# Binding Chemistry at the Helix and Strand Face of an Association-Domain Protein

The target was the calcium/calmodulin-dependent protein kinase II association-domain domain-containing protein from a Rhodospirillaceae bacterium. Its binding site poses a mixed chemical problem. A helix near the start of the chain offers small and nonpolar residues (Val4, Ala8, Val13) among charged ones (Glu5, Lys16), while neighboring strands expose a nonpolar patch (Ala61, Val62, Leu88) bordered by acidic Glu63 and Asp66. A binder must therefore cover greasy surface while answering charges of both signs. The starting minibinder met this site with two helices joined by a loop. All structures and binding effects described here were computed, not measured.

Target sequence: MKAVEFAANWVGVVNKKSVTQILGLYSESATLLPTFSAVPAKGHNQIETYFRKLLSRDAVAVELDDGSVSVDDISANIRATYGTYTFLYSEQGVQKSFPARFTFVLDTDKLAPIIHHHSSLIPPSP

Starting binder, the first template: MPLTEEEETERRILKGLEEALKGVEEALKRAPNSPEIRARFEASKARYEERRRRFLEAVERRQRQQ

A model of the two together, with the target as the first chain:
């Protein structure tokens, strides 16, 4: 099972703008450290609030850098899937691009496998 | 009839590629005003289509060997 397929699934679901389907990927007790908020979102209520705000942005989309995706097998049912993607949205008619690094910690025994998701902007350099 | 573990894995992989393709098509419908960004999504679509094609061929070969 290739790690890129999960990340592609996540990106596809976000690009469909379906908050219900997005939440279906996160376990009920999952923690999200989201790209566009300094505050962790814990559990479905807070994760839903974050995604509703993200998806309200104009022309919002995410592009996976599918060549970047790797997996670490932590245990028989725990995987860390990580790589880069780019968030895109418009502000006042100007398309903006926000490259970010992600890690999904996945429990492959769960239908909603994300137990932890960290996403942070790639710092400008130098 | 219940699916084997291998068939369950194949179904999950195919679902991931199908969701990626649906998402790219939705993003293209909202098309940003940037030809560069649009070209990147078209390239992503082509890569996912090729991955799906190769994956379905591999599943078909496995099934014929059983």
């Amino acid at each position: 099972m290739k790690a890129v397929e999960f990340a592609a699934n996540w990106v596809g679901v976000v690009n469909k703008k379906s908050v219900t389907q997005i939440l279906g990927l996160y376990s009920e007790s999952a923690t999200l450290l989201p790209t566009f908020s300094a505050v962790p979102a814990k559990g479905h209520n807070q994760i839903e609030t974050y995604f509703r705000k993200l998806l309200s942005r104009d022309a919002v989309a995410v592009e996976l850098d599918d060549g970047s995706v790797s997996v670490d097998d932590i245990s028989a049912n725990i995987r860390a899937t990580y790589g880069t993607y780019t968030f895109l949205y418009s502000e006042q008619g100007v398309q903006k691009s926000f490259p970010a690094r992600f890690t999904f910690v996945l429990d492959t025994d769960k239908l909603a496998p994300i137990i932890h998701h960290h996403s942070s902007l790639i710092p400008p350099s130098p | 009839m219940p699916l084997t573990e291998e068939e369950e894995t194949e179904r999950r992989i195919l679902k991931g590629l199908e969701e990626a393709l649906k998402g790219v098509e939705e993003a293209l419908k909202r098309a940003p005003n940037s030809p560069e960004i649009r070209a990147r999504f078209e390239a992503s679509k082509a890569r996912y289509e090729e991955r799906r094609r190769r994956f379905l061929e591999a599943v078909e070969r496995r099934q014929r060997q059983q």

## Helix 2 and helix 1 against the target helix

Trial 1 introduced the mutation Tyr48 to Ile in the binder's helix 2, where Tyr48 rested against target Ala8. In its presence, predicted binding to the target appeared diminished, and the template was kept. The variant could not be placed with confidence, so its contacts are unknown; loss of the aromatic ring may have mattered.

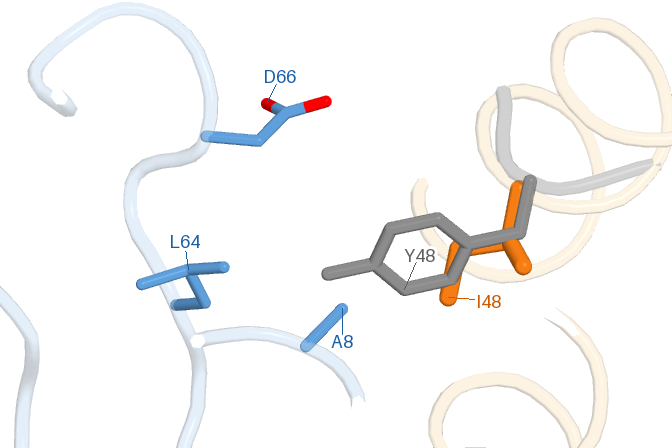
Trial 1, Tyr48 to Ile, modelled on the earlier pose, with the old side chain in gray, the new one in orange and target residues Ala8, Leu64 and Asp66 in blue. Each close-up shows one of several predicted models, with close polar atoms joined by dashes; some don't hold up in repeat predictions, and the text doesn't count them.

Trial 2 changed Ala27 to Gly in helix 1, at a site that only grazed target Asn15 and Ala61. Provided this mutation was present, the binder's hold on the target was predicted to loosen, and the template stood. No reliable placement emerged. Glycine makes helices more flexible, which is a possible reason.

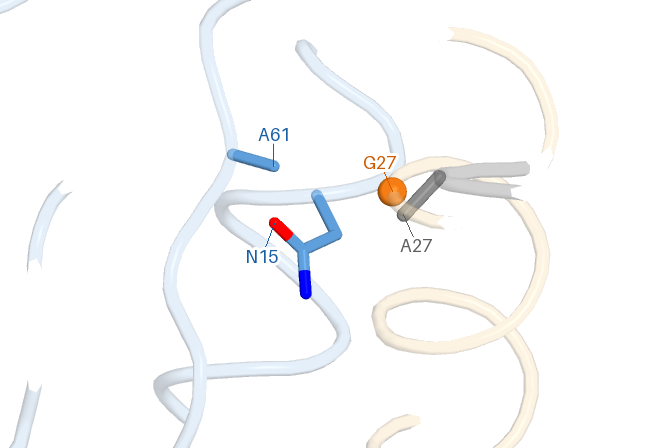
Trial 2, Ala27 to Gly, modelled on the earlier pose near target Asn15 and Ala61.

Trial 3 tested Arg47 to Glu in helix 2. Arg47 lay against target Asp66 and formed a salt bridge with it. Applied to the template, the mutation was predicted to disfavor binding and was dropped. Its pose was uncertain, but glutamate would probably have set negative charge against negative charge.

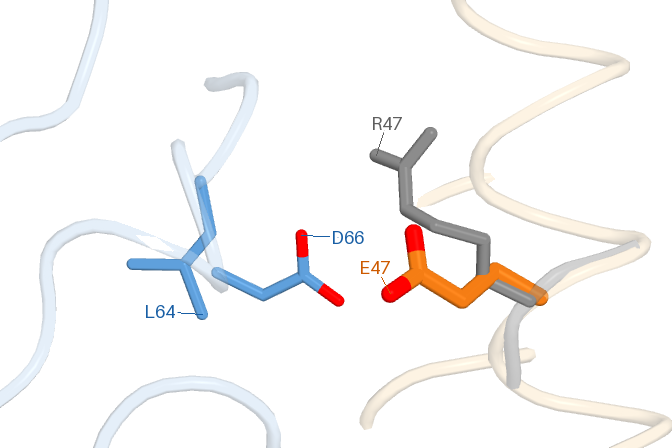
Trial 3, Arg47 to Glu, modelled on the earlier pose near target Leu64 and Asp66.

Trial 4 replaced Glu19 with Arg in helix 1, where Glu19 touched target Asn9 and formed a salt bridge with Lys16. In the Glu19 to Arg variant, recognition of the target was predicted to be poorer than in the template, which remained in place. No dependable contacts were available; repulsion between arginine and Lys16 is a likely contributor.

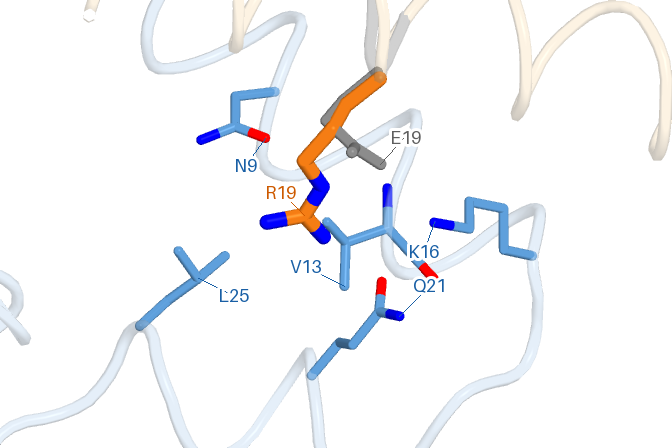
Trial 4, Glu19 to Arg, modelled on the earlier pose near target Asn9, Val13, Lys16, Gln21 and Leu25.

Trial 5 changed Arg30 to Thr near the end of helix 1. Arg30 hydrogen-bonded to the backbone of target Asn15 and Val60 and lay along Lys17, despite their like charges. The computed call for Arg30 to Thr was that binding was down, so the template was retained. The new pose was unclear; the shorter threonine may have given up some of those contacts.

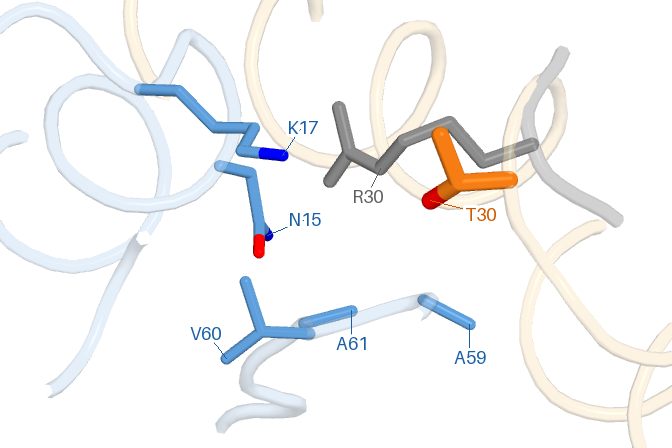
Trial 5, Arg30 to Thr, modelled on the earlier pose near target Asn15, Lys17, Ala59, Val60 and Ala61.

## Helix 1 and the acidic strand edge

Trial 6 returned to position 19 with Glu19 to Thr, again replacing the side chain that met Asn9 and Lys16. After this mutation the interface was predicted to be plausibly more stable, and the variant became the template. Thr19 sat against target Asn9, Gly12 and Val13. A small, uncharged side chain apparently suited this surface, even without the salt bridge.

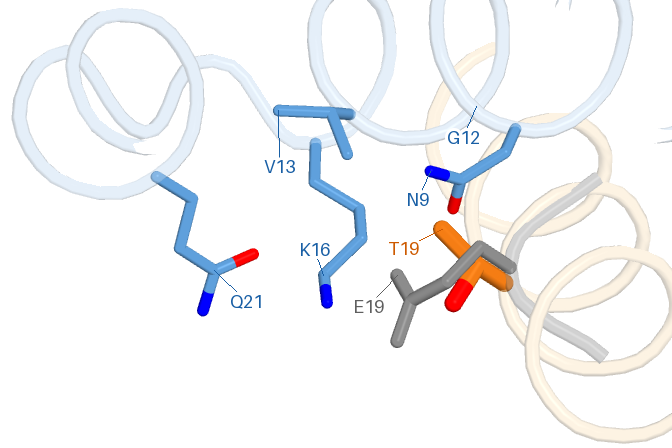
Trial 6, Glu19 to Thr, near target Asn9, Gly12, Val13, Lys16 and Gln21.

Trial 7 combined Gly16 to Asn with Arg30 to Lys, both in helix 1. Gly16 made slight contact with target Asn9, while Arg30 kept its backbone hydrogen bonds and its place beside Lys17. In the presence of both mutations, predicted binding appeared greatly diminished, and the template was unchanged. Without a trustworthy pose or separate tests, the loss cannot be assigned to either one.

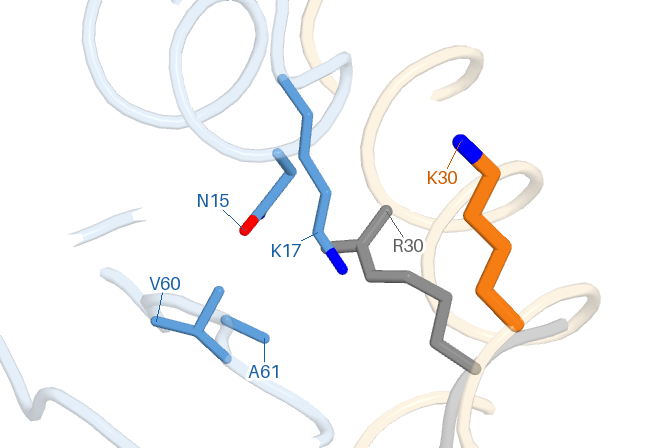
Trial 7, showing Arg30 to Lys near target Asn15, Lys17, Val60 and Ala61.

Trial 8 paired Glu26 to Ser in helix 1 with Phe41 to Tyr in helix 2. Glu26 lightly touched target Asn15 and Lys16; Phe41 covered Ala61, Val62, Glu63 and Leu88. Provided both mutations were present, the binder's hold was predicted to loosen severely, and the pair was discarded. The pose was unresolved. Tyrosine's added hydroxyl may have fitted poorly in nonpolar surroundings, though the serine could also have contributed.

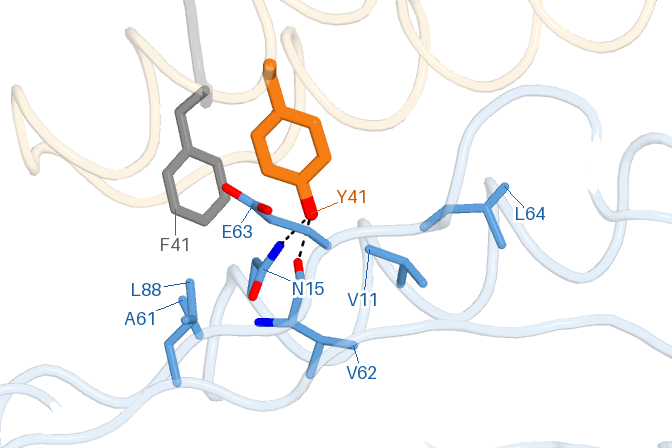
Trial 8, showing Phe41 to Tyr near target Val11, Asn15, Ala61, Val62, Glu63, Leu64 and Leu88.

Trial 9 joined Ala20 to Val in helix 1 with Arg40 to Lys in helix 2. Ala20 rested on target Ala8, and Arg40 formed a salt bridge with Glu63. Applied to the template, the pair was predicted to disfavor binding strongly and was not carried forward. Lysine keeps the positive charge, so charge alone does not explain the loss, and the two effects cannot be separated.

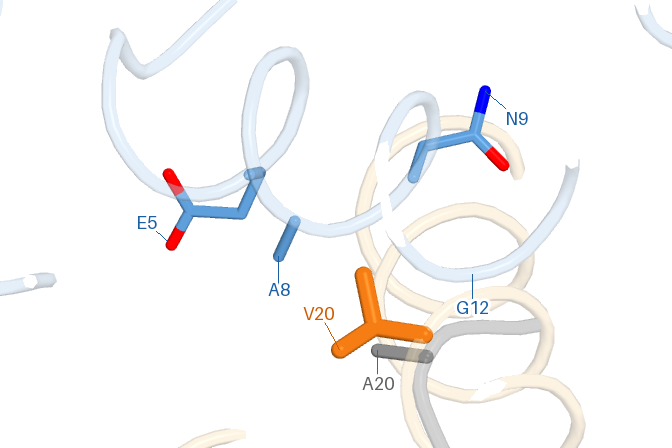
Trial 9, showing Ala20 to Val, modelled on the earlier pose near target Glu5, Ala8, Asn9 and Gly12.

Trial 10 changed Arg40 to Asp, at the same salt bridge with target Glu63. In the Arg40 to Asp variant, recognition of the target was predicted to be far poorer than in the template, which was kept. The variant's contacts could not be established, but two acidic residues would be expected to repel each other.

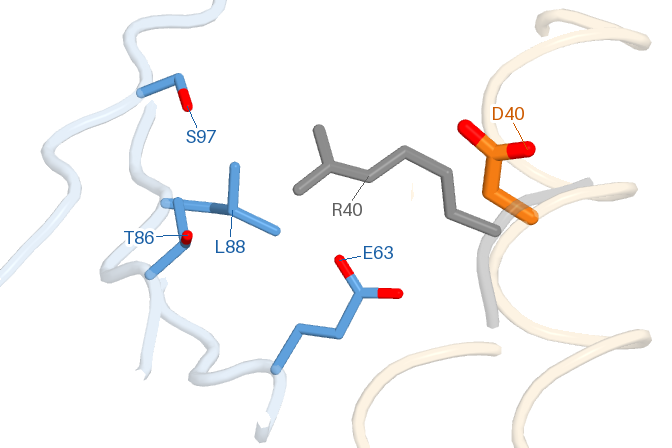
Trial 10, Arg40 to Asp, modelled on the earlier pose near target Glu63, Thr86, Leu88 and Ser97.

## Helix 2, the loop and the strands

Trial 11 replaced Ile37 with Tyr in helix 2, where Ile37 covered target Leu88 and Gln95. The computed call for Ile37 to Tyr was that binding was up by a large margin, and the variant became the template. Tyr37 met Ala61 and Gln95, while Arg40 gained contact with Leu88 and Pro32 lost Gln95. A larger aromatic side chain with a polar group plausibly suited this mixed surface.

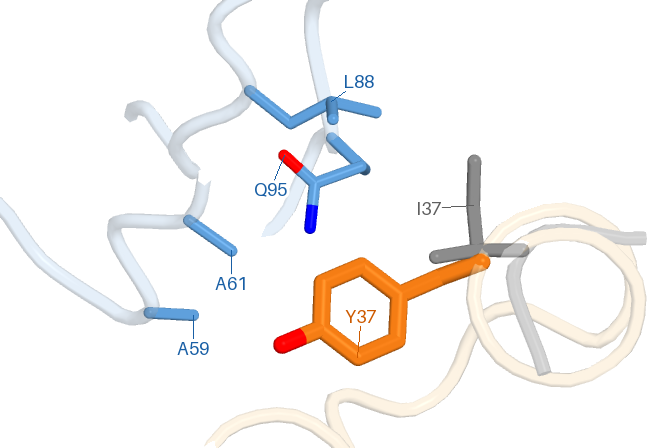
Trial 11, Ile37 to Tyr, near target Ala59, Ala61, Leu88 and Gln95.

Trial 12 changed Pro32 to Val in the loop, where Pro32 now rested on target Ala59. After this mutation the interface was predicted to be plausibly much less stable, so the template persisted. No firm pose was obtained, and the known contacts do not explain so large a loss; proline's rigidity may have helped hold the loop.

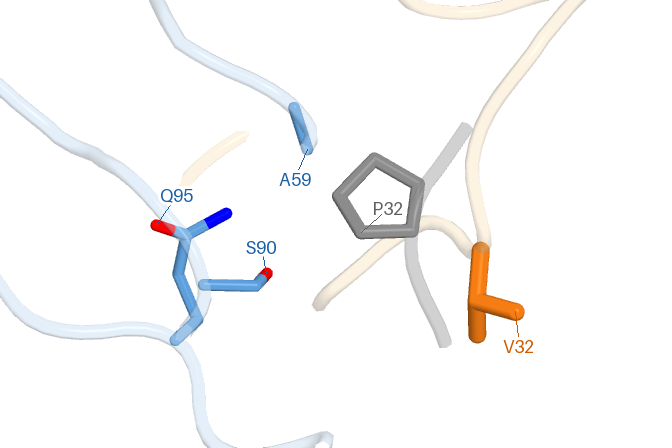
Trial 12, Pro32 to Val, modelled on the earlier pose near target Ala59, Ser90 and Gln95.

Trial 13 tested Arg40 to Gln, removing a side chain that touched target Glu63 and Leu88 and formed a salt bridge with the former. In its presence, predicted binding appeared greatly diminished, and the template stayed. The pose was again uncertain, but neutral glutamine cannot form that salt bridge.

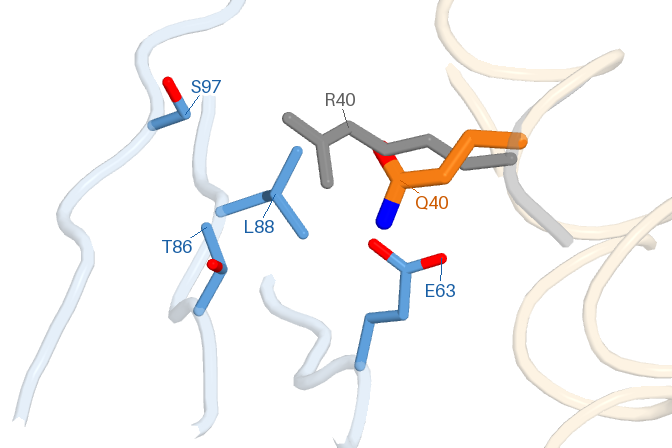
Trial 13, Arg40 to Gln, modelled on the earlier pose near target Glu63, Thr86, Leu88 and Ser97.

## Both ends of helix 1, and the loop

Trial 14 combined Leu17 to Trp with Arg30 to Asn. Leu17 lightly touched target Glu5; Arg30 hydrogen-bonded to the backbone of Asn15 and lay against Lys17 and Ala59. Provided both mutations were present, the binder's hold was predicted to tighten, and the pair entered the template. Trp17 covered Val4, Glu5 and Ala8, Asn30 made no steady contact, and Tyr48 shifted from Ala8 to Asp66. The broad aromatic surface may have helped, but the pair was never separated.

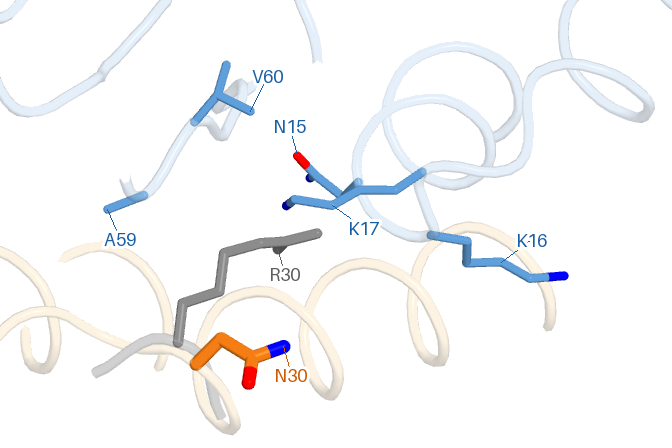
Trial 14, showing Arg30 to Asn near target Asn15, Lys16, Lys17, Ala59 and Val60.

Trial 15 changed Ala31 to Phe in the loop, where alanine had no steady target contact. Applied to the template, Ala31 to Phe was predicted to favor binding and was adopted. Phe31 covered target Leu88, a plausible nonpolar match. Asn30 now touched Ala59 and hydrogen-bonded to the backbone of Ala59 and Val60, although Arg40 lost Leu88, Phe41 lost Ala61, and Ser44 lost a hydrogen bond to Glu63.

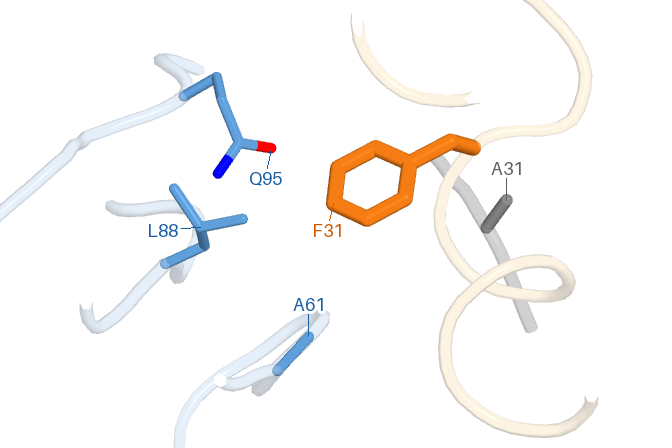
Trial 15, Ala31 to Phe, near target Ala61, Leu88 and Gln95.

Trial 16 replaced Phe41 with Met in helix 2, where Phe41 lay over target Val62, Glu63 and Leu88. In the Phe41 to Met variant, recognition was predicted to be far poorer than in the template, which was retained. The pose was not dependable; methionine is nonpolar too, so the missing aromatic ring is the likelier reason.

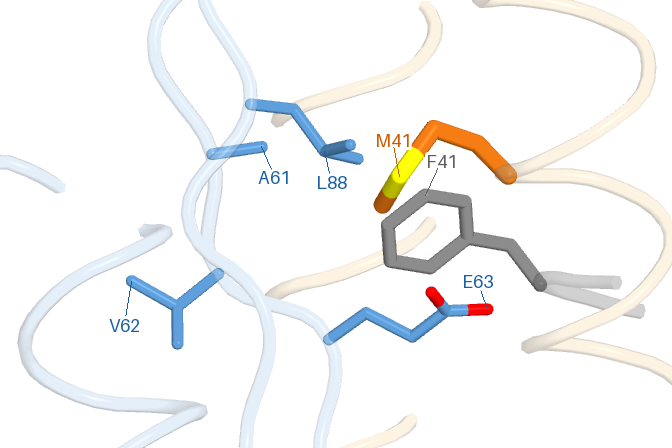
Trial 16, Phe41 to Met, near target Ala61, Val62, Glu63 and Leu88.

Trial 17 changed Ala27 to Leu in helix 1, still a site of light contact with target Asn15 and Ala61. The computed call for Ala27 to Leu was that binding was sharply down, and the template was left as it was. Leu27 did settle against both residues, and Thr19 gained a hydrogen bond to Asn9, but Glu26 lost Lys16 and Asn30 lost its hydrogen bond to the backbone of Ala59. These mixed changes do not account for the size of the loss.

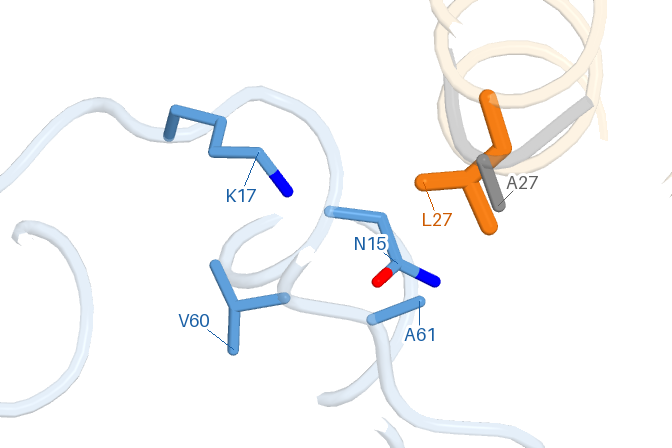
Trial 17, Ala27 to Leu, near target Asn15, Lys17, Val60 and Ala61.

## The complete interface

The best design was therefore the template adopted in trial 15, carrying Leu17 to Trp, Glu19 to Thr, Arg30 to Asn, Ala31 to Phe and Ile37 to Tyr. Its binding was predicted to be far better than that of the starting binder.

Final binder: MPLTEEEETERRILKGWETALKGVEEALKNFPNSPEYRARFEASKARYEERRRRFLEAVERRQRQQ

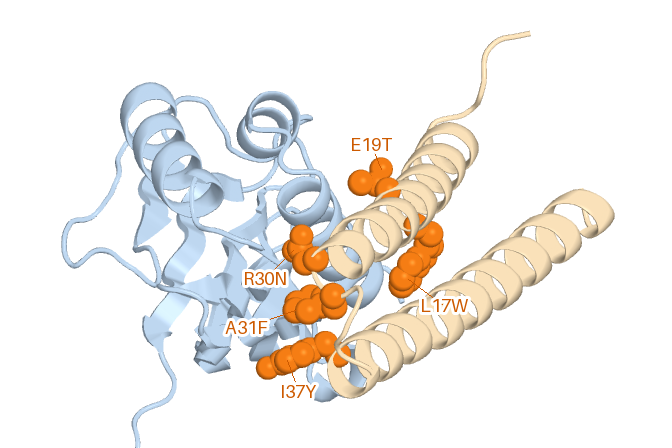
The whole final complex, with the target in pale blue, the binder in pale orange and the side chains that differ from the start as orange spheres.

## What this target wants from a binder

The predictions favored arginine on helix 2 opposite the acidic residues. Position 40, facing Glu63, tolerated neither aspartate nor glutamine, and lysine failed only in a pair. Position 47, facing Asp66, did poorly with glutamate.

Aromatic side chains were favored over the nonpolar strands: Phe41 over methionine, Tyr37 over isoleucine and Phe31 over alanine. Tyr48, beside Ala8 and Asp66, was preferred to isoleucine. Trp17 may help on the target helix, but it arrived together with Asn30. Position 30 itself remains unsettled, since threonine alone was unfavorable and lysine was tested only alongside another mutation.

Near Asn9 and Lys16, position 19 favored small, polar threonine over glutamate, and arginine was worse than glutamate. Position 27 favored alanine over both glycine and leucine, and the loop favored Pro32 over valine. The predictions thus advise against acidic residues facing Glu63 or Asp66, added positive charge near Lys16, and the assumption that a larger side chain with more contact must bind better.